# Mutating a minibinder against a Haloarculaceae cupin

The target is a cupin domain-containing protein from Haloarculaceae.

Target sequence: MHRPTADLPAKVETPDATIQRVTEFGAMDGQSFDAVRGTMSPGVDVTGLLEGLEDDLCQCPHWGYIVDGSVHVRYTDGTTEVNEAGEAVYWPPGHTILTEDEGVEFVLFSPQDEHGHVLDHLQQKVSEAEAD

Starting binder: SEKARLKRAVKQFRREVRRAIELFPPDRQARLRAALIEYSRLAWKILQAPRIDQGELAKLREDGRAIRRLIERFAQ

The two are predicted to dock like this:
């Protein structure tokens, strides 16, 4: 199966970041996966939107690819890395992401129920911020 | 392509500014970083659109010149 990532349905959309998502994008061991296209402008940090999740971090594992730009990842143990365009990535449970002076476009594949829980949480946090 | 040339020019400019930042004390570094983030946000917006908006491109070039002038003033 395949999908143009630009055509994926919008899941989260703000002036500074987008997440587009399709569910039922393959399965393994009875667990369904999603495919996500994400973008973040420079100077975006999602850490505040993760507050309330376990350890205030994303606990969903992601396998992906950096299409353009770069992204900084911070892990539970405080270690960090920078992932750049052209790289395959694995973000284990317990991570957050941010951009500095370069934006990012990425594609991620994840267990859809775990990822959906995180994305619903992000969506709620964004809605609360906009209402205020 | 025009976007490819712009993307390379933006990357080169960011490198230039980041090198210059290292020469200054923390308060001037913070000012330059903030200006570079705003420049970069506009550059990202221009590059993500289907077509380059010429008005936005003119503003990006003006913002870049403003950063260069700020670096020059800090270096005096």
């Amino acid at each position: 199966m395949h999908r143009p990532t630009a055509d994926l349905p919008a899941k989260v959309e703000t002036p500074d970041a987008t997440i587009q998502r399709v569910t039922e994008f393959g399965a393994m061991d009875g667990q369904s996966f999603d495919a996500v296209r994400g973008t973040m402008s420079p100077g975006v940090d999602v850490t505040g939107l993760l507050e309330g999740l376990e350890d205030d971090l994303c606990q969903c594992p992601h396998w992906g690819y950096i299409v353009d730009g770069s992204v900084h990842v911070r892990y539970t143990d405080g270690t960090t890395e920078v992932n750049e365009a052209g790289e395959a990535v694995y973000w284990p449970p317990g991570h957050t992401i941010l951009t500095e002076d370069e934006g990012v476009e990425f594609v991620l594949f994840s267990p859809q129920d775990e990822h959906g829980h995180v994305l619903d949480h992000l969506q709620q946090k964004v809605s609360e911020a906009e209402a205020d | 392509s025009e976007k490819a040339r712009l993307k390379r020019a933006v990357k080169q400019f960011r490198r230039e500014v980041r090198r210059a930042i290292e020469l200054f004390p923390p308060d001037r570094q913070a000012r330059l970083r903030a200006a570079l983030i705003e420049y970069s946000r506009l550059a990202w917006k221009i590059l993500q659109a289907p077509r380059i908006d010429q008005g936005e491109l003119a503003k990006l070039r003006e913002d870049g010149r403003a950063i260069r002038r700020l670096i020059e003033r800090f270096a005096q």

All structures and binding changes described here are computational predictions, not experimental observations.

## R14Q

What happens when R14, on the binder's first helix, becomes glutamine?

Result: The mutant scores above the starting design and becomes the reference. Arginine formed a salt bridge with target E102. Glutamine gives that up but still packs against target D101 and hydrogen-bonds to its backbone. Binder R18 now also leans on D101, while binder I37 loses contacts. The shorter side chain may fit this acidic loop better, though the contacts alone do not explain the gain.

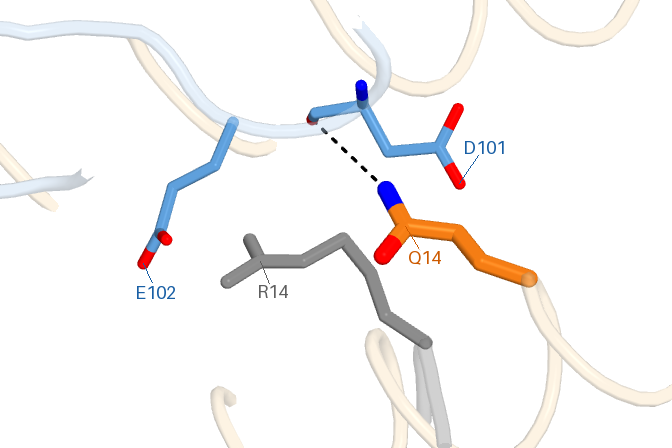
R14Q beside target D101 and E102, with the old side chain in gray, the new one in orange and target residues in blue. Dashes in these pictures mark polar contacts in a single prediction; the description keeps to bonds found in a majority of the models.

## L36H

How does histidine compare with L36, on the binder's second helix?

Result: The mutant scores level with the reference, so leucine stays. Leucine only grazes target D101, whereas histidine packs against it and adds a hydrogen bond. An extra contact need not improve a design.

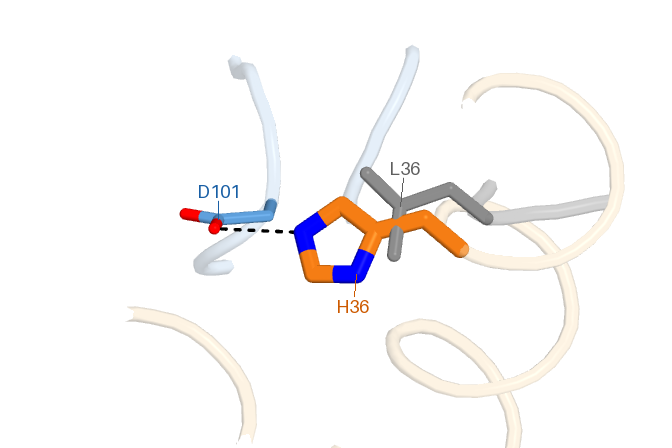
L36H next to target D101.

## R41K

Is lysine interchangeable with R41, also on the binder's second helix?

Result: R41K scores below the reference. Arginine makes a salt bridge with target D16, hydrogen-bonds to the backbone of target P42 and G43, and packs against P42. Lysine retains only the packing. Charge alone seems insufficient, probably because arginine's longer, branched tip can reach several partners at once.

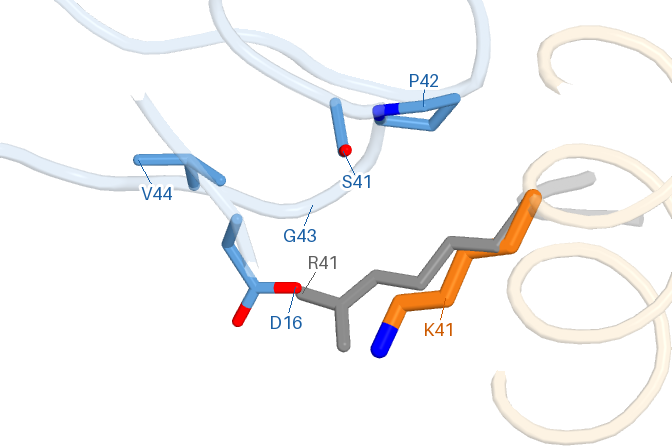
R41K with target D16, S41, P42, G43 and V44.

## L36D

What does aspartate do at binder position 36?

Result: It scores far below the reference. Leucine's light touch on target D101 gives way to a negative charge close to that aspartate. Repulsion is the likely cause, since histidine was tolerated here.

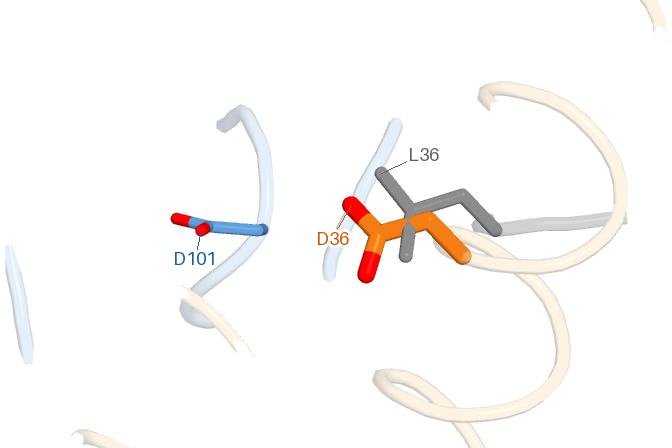
L36D next to target D101.

## S40G

What follows from replacing S40, on the binder's second helix, with glycine?

Result: This mutant scores far above the reference and takes its place, carrying R14Q along. Serine packed against target P42 and D101, which glycine hardly meets. Elsewhere, binder Q14 gains a hydrogen bond to D101 and binder R18 a salt bridge to target E102, though binder R41 loses its bond to target G43. Removing the side chain plausibly lets the target's loops settle closer to the helices.

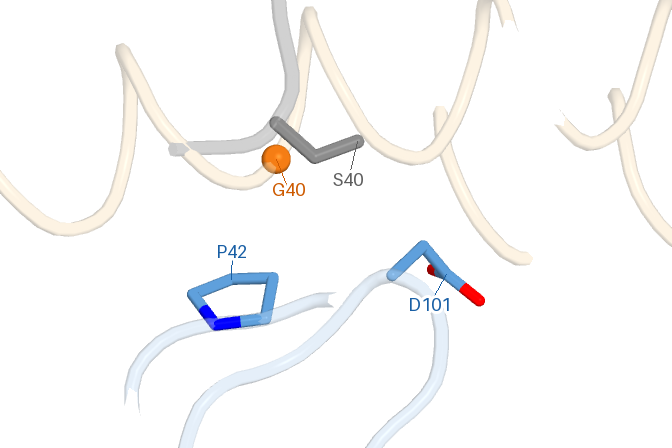
S40G with target P42 and D101.

## L36W

With G40 in place, how does tryptophan fare at binder position 36?

Result: The mutant scores far below the reference. Leucine now packs against target D101, and tryptophan does too, while also hydrogen-bonding to it and reaching target E100. Binder R33 even gains a salt bridge to E100. However, binder Q14 loses a hydrogen bond to D101, and binder W44 leaves target S41. The bulky ring may disturb the fit more than its new contacts repay.

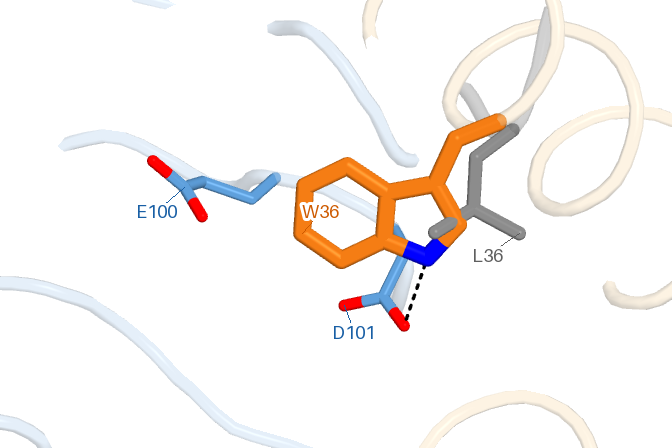
L36W with target E100 and D101.

## W44I

How does isoleucine compare with W44, further along the binder's second helix?

Result: W44I scores far below the reference. Tryptophan's broad ring lies across target S41, P42, D68, G103 and V104, but isoleucine reaches only P42. Binder I37 picks up some packing, which apparently cannot make up for the uncovered surface.

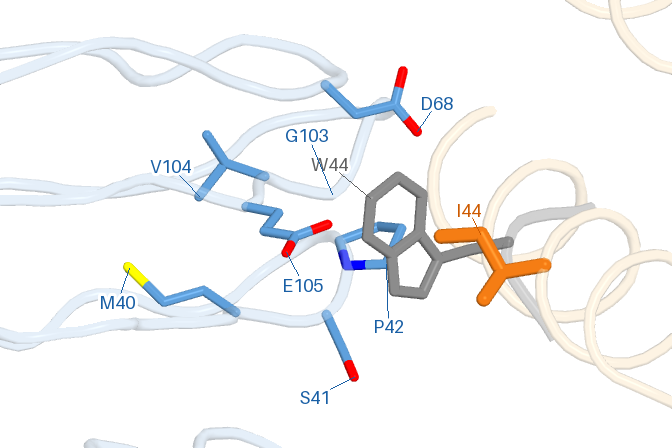
W44I amid target M40, S41, P42, D68, G103, V104 and E105.

## Q48R

What happens when binder Q48, one helical turn beyond W44, becomes arginine?

Result: The mutant scores above the reference, and R48 is carried forward with Q14 and G40. Glutamine merely brushed target D68, while arginine forms salt bridges with both D68 and target E105. It also approaches the positively charged target R37, but the two attractions appear to outweigh that repulsion.

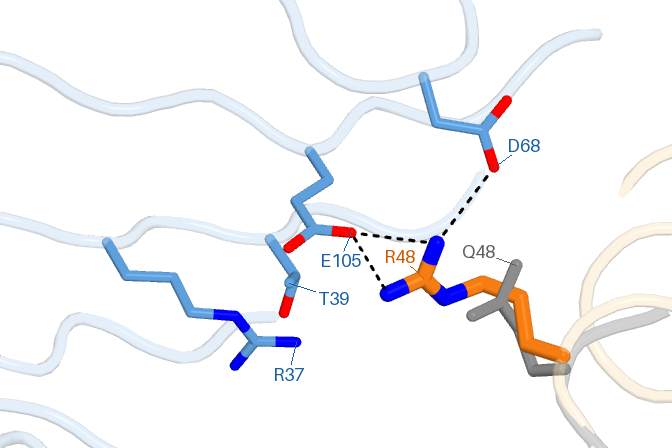
Q48R with target R37, T39, D68 and E105.

## Q14E

What is the effect of turning binder Q14 into glutamate?

Result: Q14E scores far below the reference. Glutamine's amide can donate hydrogen bonds, and this residue bonds to both the side chain and backbone of target D101. Glutamate has nearly the same shape but loses those bonds and brings negative charge near target D101 and E102. Both effects probably contribute.

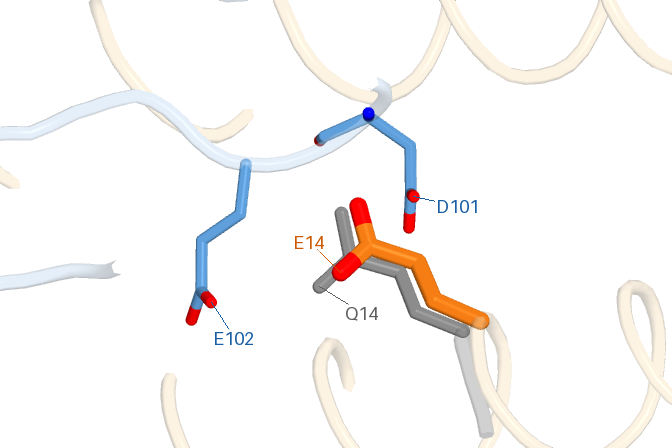
Q14E facing target D101 and E102.

## G40V

How does the binder respond to valine at position 40?

Result: It scores far below the reference, and no reliable bound arrangement is predicted, so its contacts are unknown. Glycine sits just within reach of target P42 and D101. Since even serine fared much worse than glycine, branched valine probably has too little room.

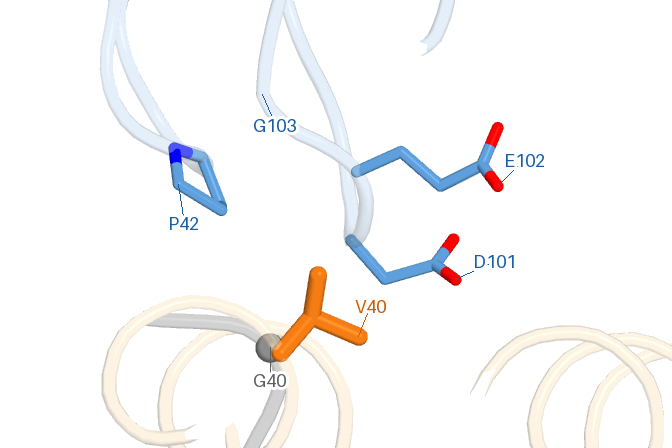
G40V laid onto the earlier design's pose, with target P42, D101, E102 and G103.

## Q14H

Does histidine behave like glutamine at binder position 14?

Result: This mutant scores below the reference. Histidine keeps a hydrogen bond to target D101 and packs against both D101 and E102, but lacks glutamine's bond to the D101 backbone. A rigid ring may be less able to satisfy both acceptors.

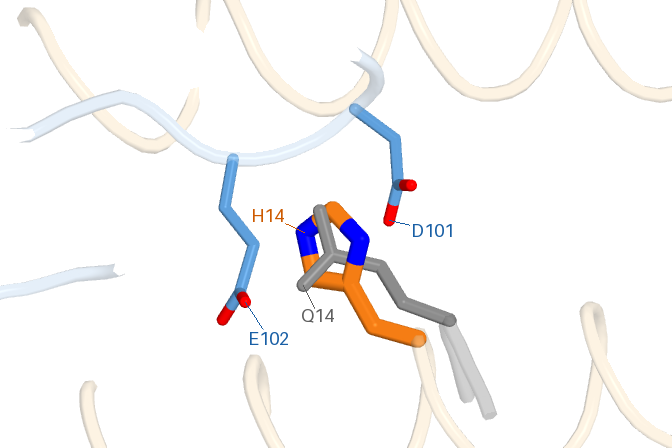
Q14H facing target D101 and E102.

## R41M

What does methionine do in place of binder R41?

Result: R41M scores below the reference. Like lysine, methionine packs against target P42 but makes neither the salt bridge to target D16 nor the hydrogen bond to the P42 backbone. Both mutants suggest that arginine's polar contacts matter here.

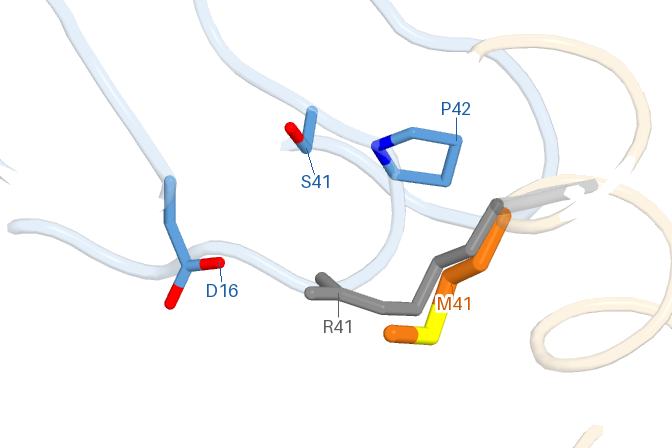
R41M with target D16, S41 and P42.

## R18F

What if R18, on the binder's first helix, becomes phenylalanine?

Result: The mutant scores far below the reference. Arginine forms salt bridges with target D101 and E102, whereas the uncharged ring only skims D101. Binder Q14 and L36 also lose contacts with D101, suggesting that R18 helps hold this loop in position.

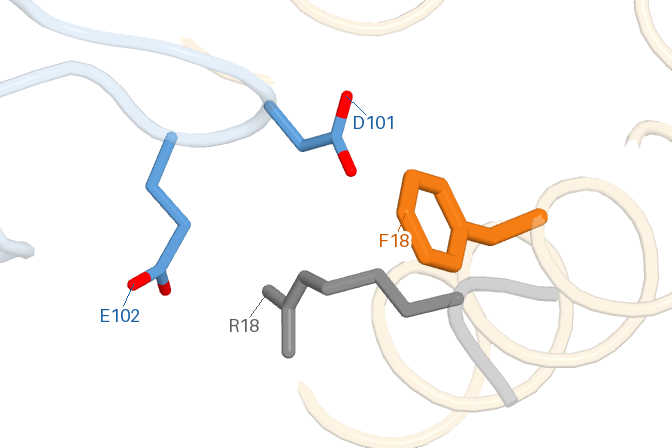
R18F near target D101 and E102.

## R18N

How does polar asparagine fare at binder position 18?

Result: It too scores far below the reference. A hydrogen bond to target D101 replaces both salt bridges, and binder Q14 and L36 lose the same contacts as with phenylalanine. Polarity without arginine's charge and reach appears inadequate.

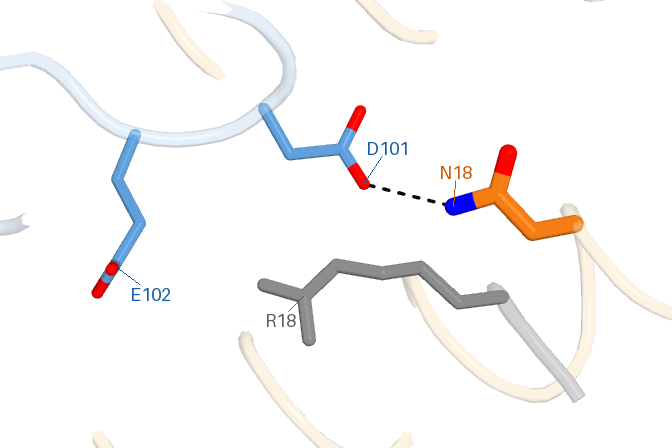
R18N near target D101 and E102.

## W44V

What happens with valine at binder position 44?

Result: W44V scores far below the reference. Of the patch that tryptophan covered, valine touches only target P42, just as isoleucine did. Binder R48 also loses its salt bridge to target D68. Hydrophobicity alone seems unable to replace the ring's breadth.

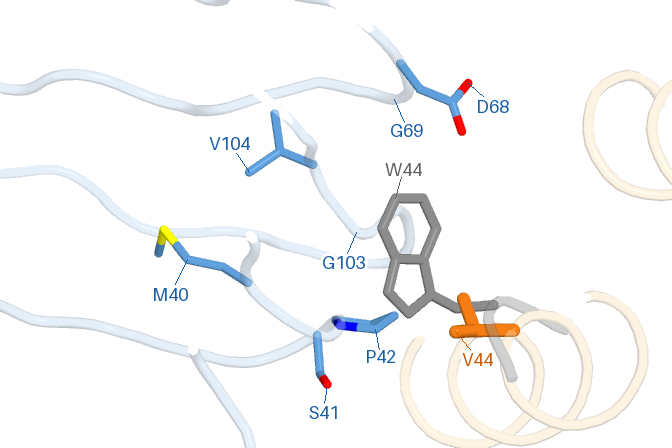
W44V amid target M40, S41, P42, D68, G69, G103 and V104.

## R18H

How does histidine compare with binder R18?

Result: The mutant scores far below the reference. Histidine packs against target D101 and hydrogen-bonds to it, but neither of arginine's salt bridges survives. Being shorter and mostly uncharged at neutral pH, it probably cannot engage D101 and E102 together.

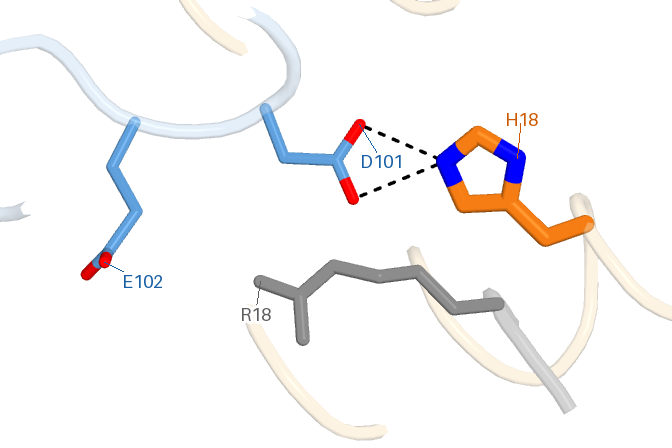
R18H near target D101 and E102.

## What this target wants from a binder

The best design combines R14Q, S40G and Q48R. It scores far above the starting design, and its interface is predicted with confidence.

Final binder: SEKARLKRAVKQFQREVRRAIELFPPDRQARLRAALIEYGRLAWKILRAPRIDQGELAKLREDGRAIRRLIERFAQ

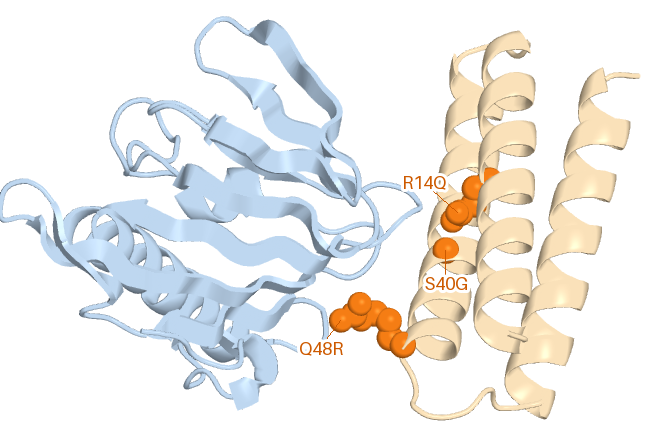
The whole final complex, with the target in pale blue, the binder in pale orange and the side chains that differ from the start as orange spheres.

The predictions favor a binder that meets the target's acidic residues with well-placed positive charges and hydrogen-bond donors. On the first helix, that means glutamine at 14, bonding to target D101, and arginine at 18, pairing with target D101 and E102. On the second, it means arginine at 41 for target D16 and the P42 backbone, and arginine at 48 for target D68 and E105. Binder K7 and K11 also form salt bridges, with target D68 and E102 respectively, but their importance is untested.

Shape counts too. The predictions prefer glycine at binder position 40, where the target's loops come close, and tryptophan at 44, spread over the patch around target P42 and V104. Position 36 accepts leucine, and histidine did as well when tried alongside S40.

They disfavor acidic side chains at binder positions 14 and 36, tryptophan at 36, serine or valine at 40, smaller aliphatic residues at 44, and every replacement tried for R18 or R41. Throughout, how a side chain suits its surroundings is a better guide to predicted binding than how many contacts it adds.